# Mutating a minibinder against RimI

The target's only tryptophan sits in an acidic loop at one end of the binding site, which continues past several glutamates into a hydrophobic surface. The target is ribosomal protein S18 acetylase RimI from Acidaminobacter, and our 70-residue binder meets it with two helices. Structures and binding effects alike come from a computer model's assessment of the interface, not from measurements.

Target sequence: MEIMFRPMREQDAEVIISYKHGNDYACFDSEKNQTDIDSLLSDPEVDIFVAYSDEEDILGFAEVAFDEDGILEMSGALLPEFTGMGLGCNFITECVNFLVERYDYGGGAIRTLILPGDKHSVKVLERVGFQIIETSEDWIEMQIDL

Starting binder: PPPSEAEKMLLILALLPRGRYIRELRKAVKQARKNGESEEAIKKIKRRINSFFFSFFFFSDFLFKKLKKN

The predicted pose of the binder on its target:
Amino acid sequence: MEIMFRPMREQDAEVIISYKHGNDYACFDSEKNQTDIDSLLSDPEVDIFVAYSDEEDILGFAEVAFDEDGILEMSGALLPEFTGMGLGCNFITECVNFLVERYDYGGGAIRTLILPGDKHSVKVLERVGFQIIETSEDWIEMQIDL
Amino acid sequence: PPPSEAEKMLLILALLPRGRYIRELRKAVKQARKNGESEEAIKKIKRRINSFFFSFFFFSDFLFKKLKKN
């Protein structure tokens, strides 16, 4: 399966708003939840990308931010229906390749943060070539050298 | 049956706060330690960040339950 990425579009966010009306997801209709959703999707420090297949099926997402030293910090996930299909390494590899090309990234490393209990993600990231560079009670930080 | 495109976007919204939370937590804790703040002050900072993200996590858990039905 080929995995590609595109920026999250304004119309992607609007699908959420339109879908809420008259549906099981009516909890999105409160003014507070709308504001909270908007703040997540509009953070100027974070770029969001939708992952999709050749068949234009949505597979997951990726996020990018840069730290104060200009090091690329990435995160993301496959949607639950695509977990357990052996796509994790391909997803991460294609995400790294996409981000390097998209930003013309000349930094020497890409970093990611993992919750301490998420041993599966650590193993998948290690298979791609990430190494743990920091462990704390609140996070694990991993890095791939480019 | 597979989720609709709209349901997939809702799942992305549900998953998105996890990474944001960790990033903000690390950033705030690292800055506090650079400033020489006490462990009690750092606990207060963590509580503030948890409180800010609480509504998103509550929402995300609700959404996962709705979309992972048998």

Each round mutates the parent sequence, meaning the best binder so far, and is compared with it. Residues belong to the binder unless marked as the target's.

## Round 1: glutamate 7 to histidine, leucine 11 to asparagine, leucine 67 to methionine

The result is a large predicted loss. Glu7's packing against target Tyr19 disappears, as do both leucines' marginal contacts. The binder also shifts, breaking Lys8's salt bridge to target Asp57, and no single mutation can be blamed.

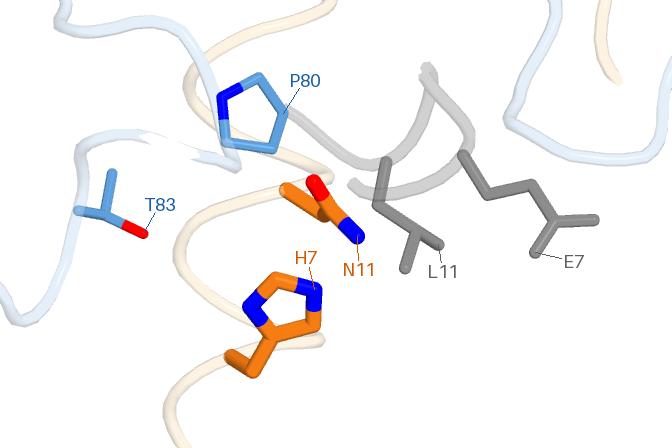
Glutamate 7 to histidine and leucine 11 to asparagine, with the parent overlaid on the new pose: old side chains gray, new orange, target Pro80 and Thr83 blue. Here and below, any dashes link polar atoms that lie close in one sampled model; the text goes by what most predictions agree on, which may be fewer bonds.

## Round 2: lysine 8 to alanine, lysine 46 to glutamine

This pair ranks far lower, and the model cannot place it reliably. In the parent sequence, Lys8 pairs with target Asp57, and Lys46 with target Glu137 and Asp138. Removing positive charges from both acidic patches plausibly explains the drop.

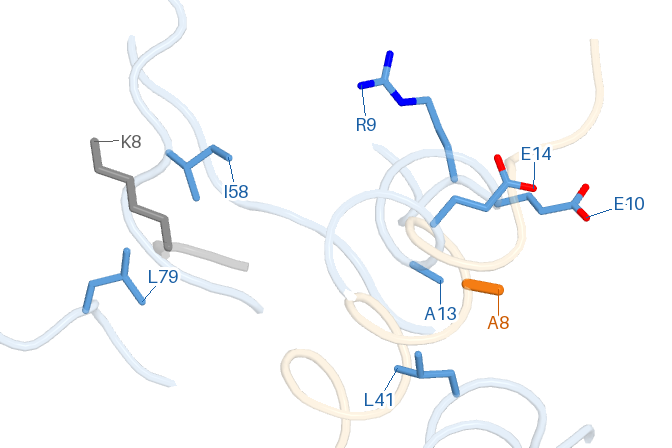
Lysine 8 to alanine, overlaid on the parent pose, near target Ile58 and Leu79.

## Round 3: glutamate 5 to tyrosine, leucine 10 to phenylalanine

The predicted effect is neutral. Tyr5 adds a hydrogen bond to target Asp12, while Phe10 trades target Ile16 and Phe28 for Lys20 and Tyr25. The rings seem to fit without helping, so the parent sequence stays.

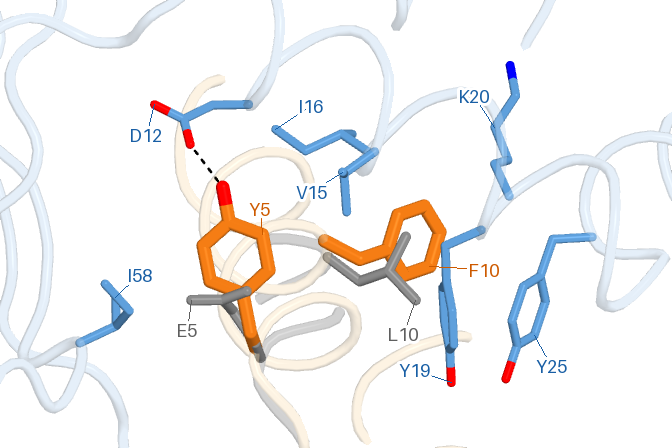
Glutamate 5 to tyrosine and leucine 10 to phenylalanine, with target Asp12, Tyr19 and Tyr25.

## Round 4: proline 3 to tyrosine, alanine 6 to proline, arginine 23 to threonine

The calculation disfavors these mutations. Short, neutral Thr23 loses arginine's salt bridges to target Glu45 and Glu73, and Lys27 also releases that Glu45. Positions 3 and 6 keep their neighbors, though Pro6 may strain the helix.

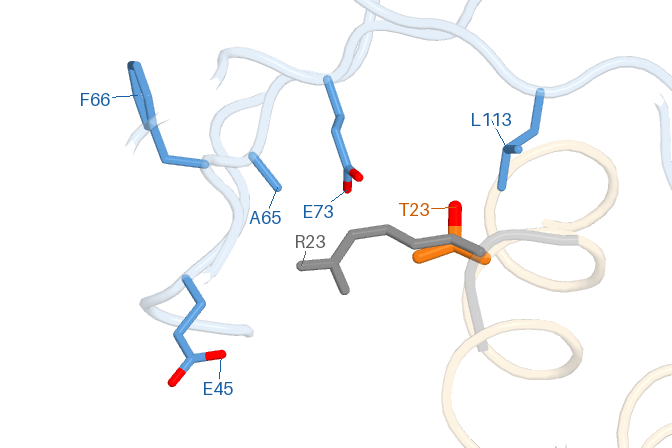
Arginine 23 to threonine, with target Glu45 and Glu73.

## Round 5: glutamate 5 to proline, leucine 67 to isoleucine

The ranking hardly moves, and neither mutation is kept. Pro5 only grazes target Ile58, where glutamate rested, and Ile67 loses a faint contact with target Tyr25. Both contacts look dispensable.

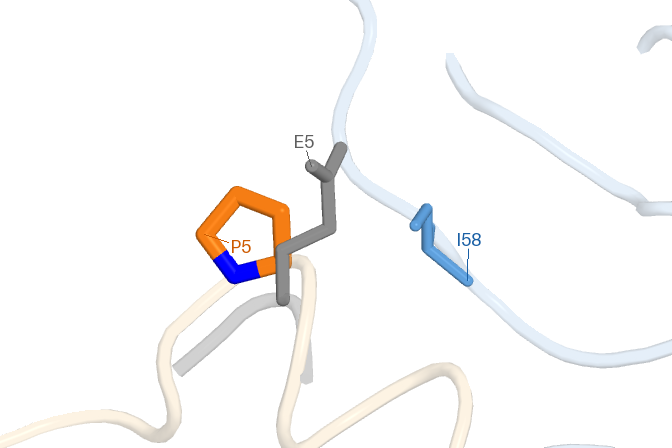
Glutamate 5 to proline, beside target Ile58.

## Round 6: arginine 23 to lysine, leucine 25 to phenylalanine, leucine 67 to isoleucine

This set is predicted to destabilize the complex severely, leaving no trustworthy pose. Ile67 was tolerated in round 5, so suspicion falls on the others. Lysine may not span target Glu45 and Glu73 as arginine does, and phenylalanine may crowd target Trp139.

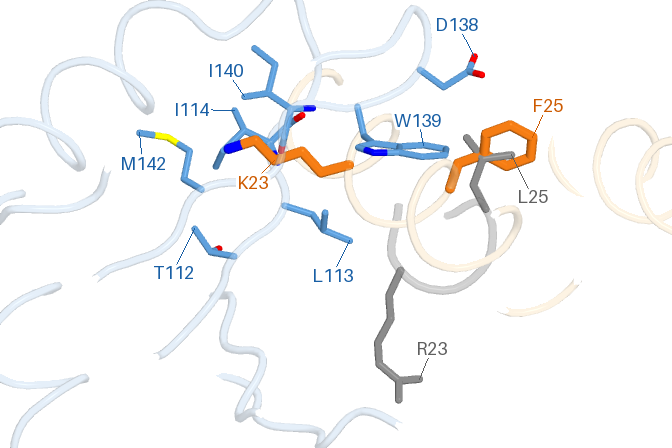
Arginine 23 to lysine and leucine 25 to phenylalanine, overlaid on the parent pose, near target Asp138 and Trp139.

## Round 7: glutamate 7 to serine, arginine 23 to glutamine, phenylalanine 62 to asparagine

A large predicted loss follows, and the binder's placement is uncertain. Neutral glutamine cannot reproduce Arg23's salt bridges, a likely cost, although shortening Glu7 beside target Tyr19 or removing the Phe62 ring could contribute.

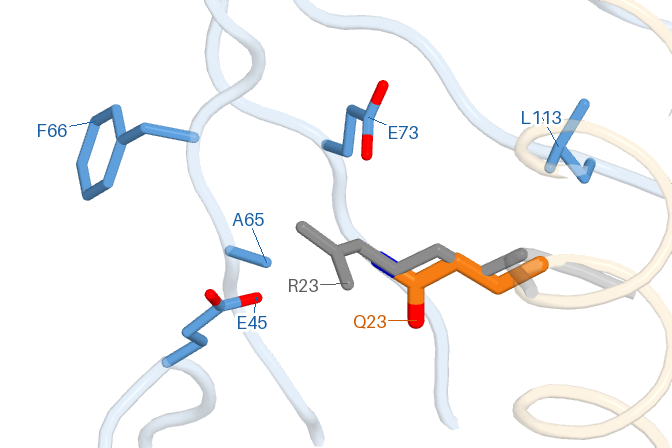
Arginine 23 to glutamine, overlaid on the parent pose, with target Glu45 and Glu73.

## Round 8: leucine 10 to methionine, leucine 15 to methionine

The variant ranks lower. Met10 keeps leucine's contacts and adds target Tyr25, whereas Met15 holds target Phe61 but loses target Leu79. That makes position 15 the likelier cause.

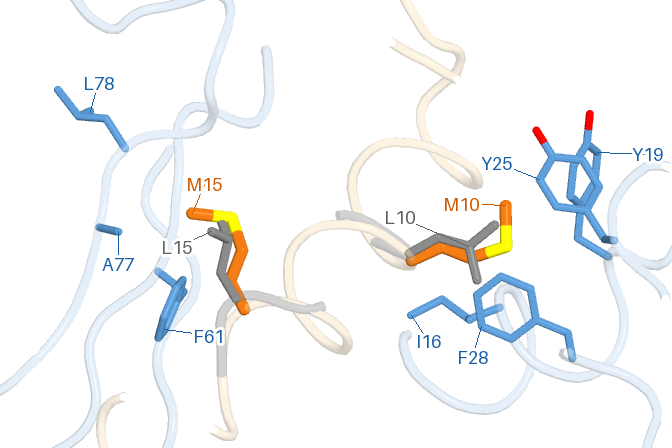
Leucines 10 and 15 to methionine, with target Tyr19, Tyr25 and Phe61.

## Round 9: lysine 8 to phenylalanine, lysine 30 to arginine, leucine 63 to arginine

The predicted effect is strongly negative. Phe8 retains target Leu79 but gives up target Ile58 and the Asp57 salt bridge. Both arginines keep the old partners and add acidic ones, which suggests the trouble lies at position 8.

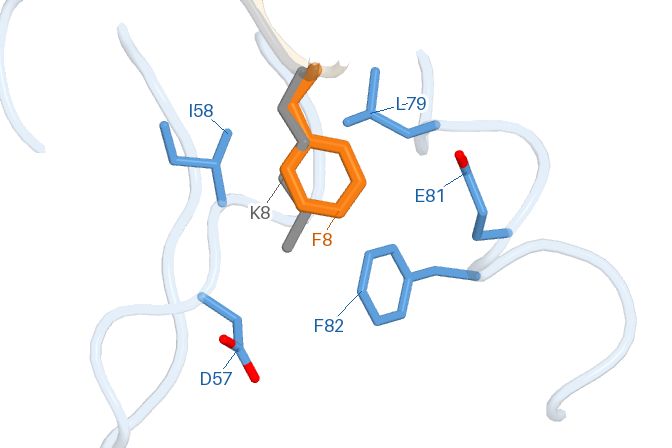
Lysine 8 to phenylalanine, with target Asp57, Ile58 and Leu79.

## Round 10: methionine 9 to leucine, isoleucine 22 to leucine

This pair brings a predicted gain, and both mutations enter the parent sequence. Leu9 exchanges target Val50 for Val15, while Leu22 keeps the same neighbors, target Leu113, Ile114 and Leu115. Leucine is less flexible than methionine and suits helices better than isoleucine, so either change could help.

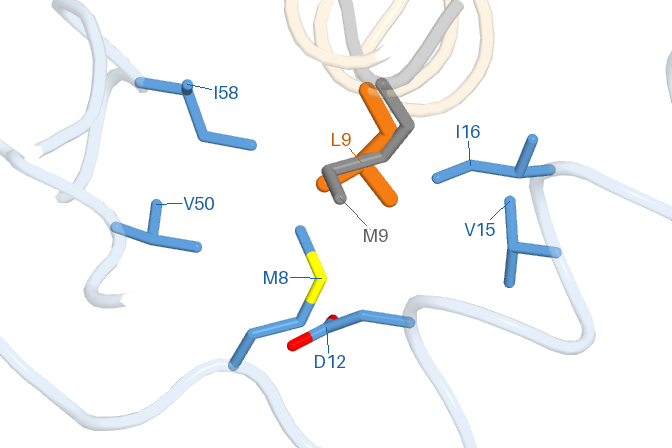
Methionine 9 to leucine, among target Val15, Ile16, Val50 and Ile58.

## Round 11: isoleucine 12 to leucine, leucine 25 to tyrosine

These mutations are heavily disfavored by the calculation. Leu12 leaves target Val50 for Leu79, and Leu13 loses target Leu41. Tyr25 gains a hydrogen bond to target Asp138, but poorer hydrophobic fit may outweigh it.

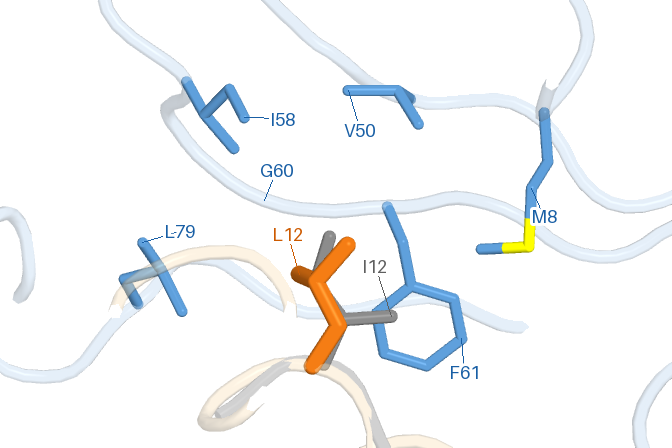
Isoleucine 12 to leucine, with target Val50, Phe61 and Leu79.

## Round 12: leucine 10 to methionine, phenylalanine 54 to alanine, lysine 68 to leucine

The trio ranks higher and is carried forward. Met10 stays on target Tyr19 and reaches target Ile16 and Lys20 instead of Tyr25. Position 54 has no stable target contact either way, and position 68 still meets target Pro80. Flexible methionine may fit better, but its contribution is not isolated.

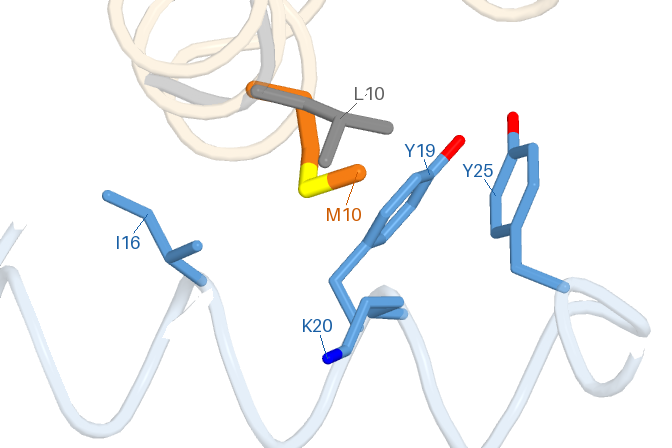
Leucine 10 to methionine, with target Ile16, Tyr19 and Lys20.

## Round 13: proline 17 to methionine, arginine 26 to lysine, phenylalanine 56 to tryptophan

Together these are predicted to destabilize the complex. Met17 still meets target Leu40, and Lys26 bridges target Glu73 and Glu141. Bulkier Trp56 moves off target Thr35 and Leu40 toward Phe28 and Asn33, while Lys8 loses its salt bridge. Either rearrangement could be costly.

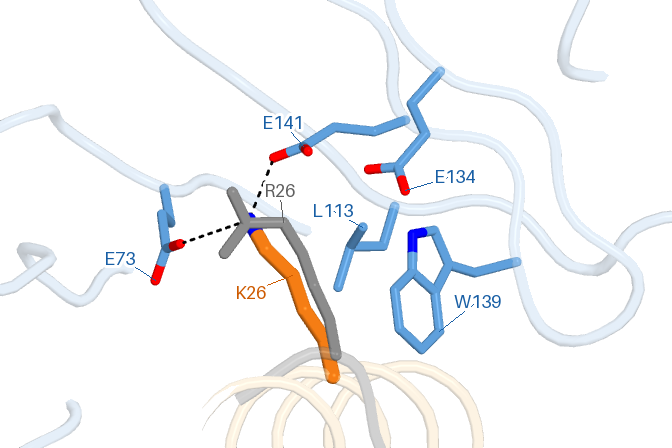
Arginine 26 to lysine, with target Glu73, Trp139 and Glu141.

## Round 14: glycine 19 to asparagine, leucine 67 to isoleucine

The calculation shows no clear preference, so neither is kept. Asn19 turns a glancing contact with target Glu63 into a hydrogen bond, while Ile67 eases off target Tyr19. The new bond may merely repay the cost of shedding water.

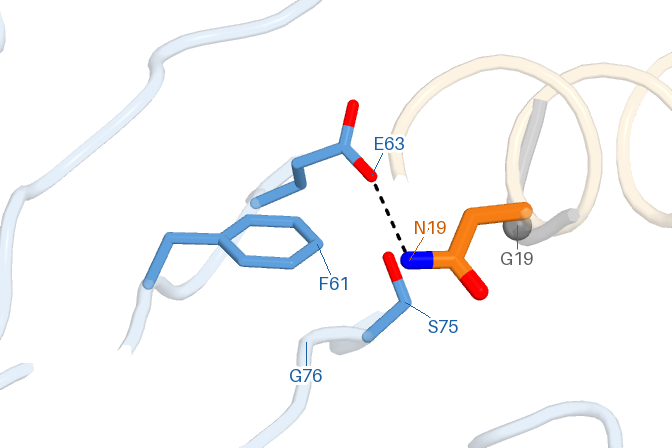
Glycine 19 to asparagine, with target Glu63 and Ser75.

## Round 15: arginine 18 to methionine, leucine 22 to methionine, arginine 26 to lysine

This variant ranks about level with the parent sequence, which stays. Met18 picks up target Leu115, Met22 trades target Ile114 for Trp139, and Lys26 preserves the bridge to target Glu141. Lys26 therefore seems an unlikely sole cause of round 13's loss.

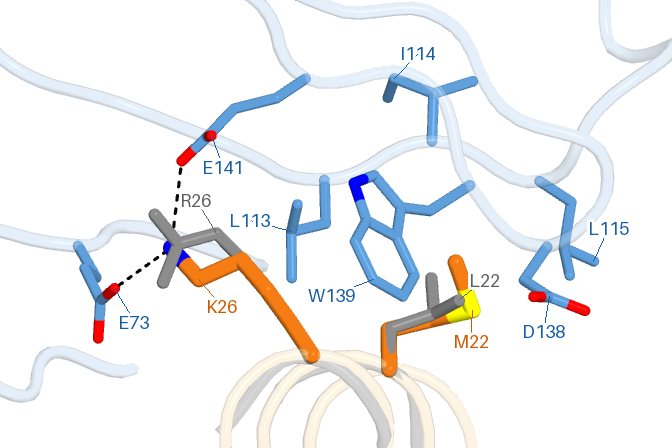
Leucine 22 to methionine and arginine 26 to lysine, with target Leu113, Trp139 and Glu141.

## Round 16: glutamate 5 to methionine, glutamate 7 to isoleucine, leucine 9 to methionine

Here the predicted effect is negative. Ile7 cannot make glutamate's hydrogen bond to target Tyr19, and restoring Met9 forfeits target Val15. Either may matter more than Met5, which remains against target Ile58.

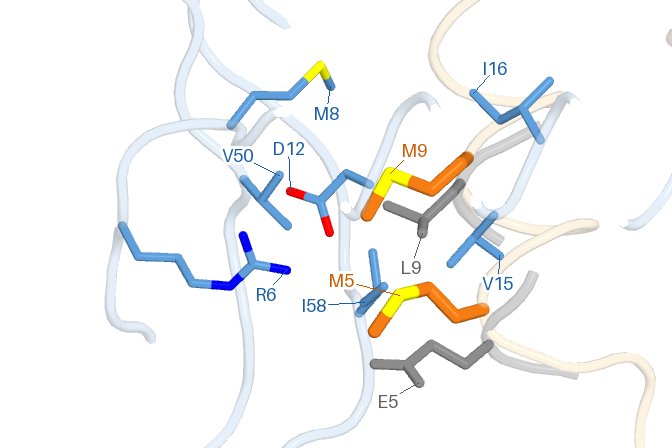
Glutamate 5 and leucine 9 to methionine, with target Val15, Ile16 and Ile58.

## Round 17: arginine 26 to methionine, serine 55 to proline, phenylalanine 56 to leucine

The prediction is essentially unchanged, and the parent sequence stands. Met26 still lies against target Leu113 and Trp139, while Lys30 takes over the bridge to target Glu141, perhaps compensating. Pro55 and Leu56 shed contacts around target Thr35 without an evident net penalty.

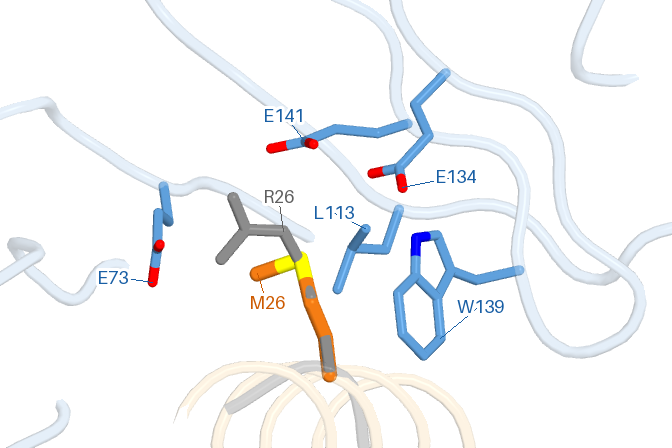
Arginine 26 to methionine, with target Leu113, Trp139 and Glu141.

## Round 18: arginine 20 to glycine, leucine 25 to isoleucine

The outcome is a predicted loss. Glycine removes Arg20's salt bridge to target Glu63 and its hydrogen bond to the backbone of target Leu40, and may loosen the helix. Ile25 keeps target Trp139 but loses target Asp138.

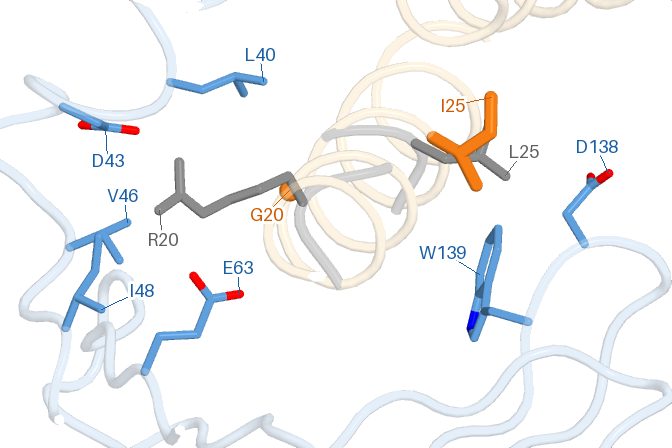
Arginine 20 to glycine and leucine 25 to isoleucine, with target Leu40, Glu63 and Trp139.

## Round 19: lysine 8 to tyrosine, leucine 13 to alanine, phenylalanine 62 to leucine

This combination ranks lower. Tyr8 replaces the salt bridge to target Asp57 with a hydrogen bond to target Glu81. Ala13 no longer reaches target Ile37 and Leu41, and Leu62 loses target Cys27. Lost charge and thinner packing may both count.

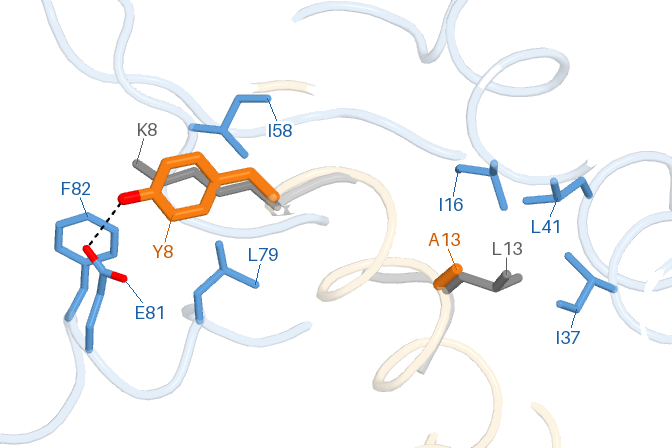
Lysine 8 to tyrosine and leucine 13 to alanine, with target Ile37, Leu41 and Glu81.

## What the predictions favor

The best design comes from round 12 and ranks higher than the start. It carries methionine 9 to leucine, leucine 10 to methionine, isoleucine 22 to leucine, phenylalanine 54 to alanine and lysine 68 to leucine.

Final binder: PPPSEAEKLMLILALLPRGRYLRELRKAVKQARKNGESEEAIKKIKRRINSFFASFFFFSDFLFKKLLKN

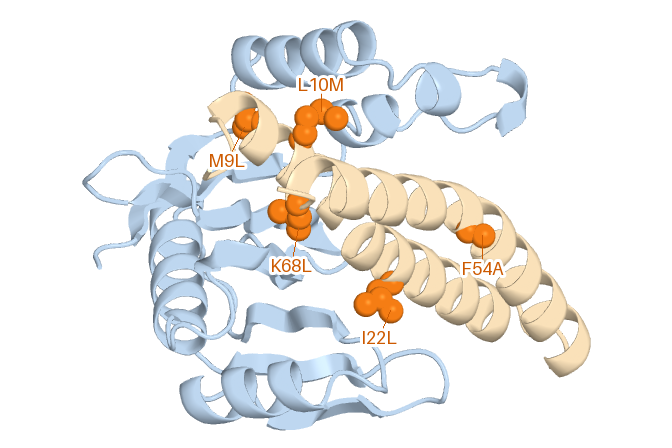
The final complex, with the target pale blue, the binder pale orange and the mutated side chains as orange spheres.

Because mutations always came in groups, preferences at single positions are inferences. The predictions favor a closely fitted hydrophobic face on the first helix. Leu9, Met10, Ile12, Leu13, Leu15 and Leu16 cover the surface around target Ile16 and Phe61, while Leu22 and Leu25 meet target Leu113 and Trp139. Phenylalanines on the second helix add packing around target Phe28 and Ile37.

They also favor positive side chains facing the target's acids: Lys8 at target Asp57, Arg20 at target Glu63, Arg23 at target Glu45 and Glu73, and possibly Lys46 at the acidic loop. Every variant replacing one of these ranks lower, as does every one replacing Glu7 beside target Tyr19. Positions 5 and 26 appear more forgiving.

By these predictions, avoid removing those charges, shrinking the hydrophobic face, or assuming that similar side chains are interchangeable at positions 12, 15, 23 and 25. An added hydrogen bond is no guarantee of a predicted gain.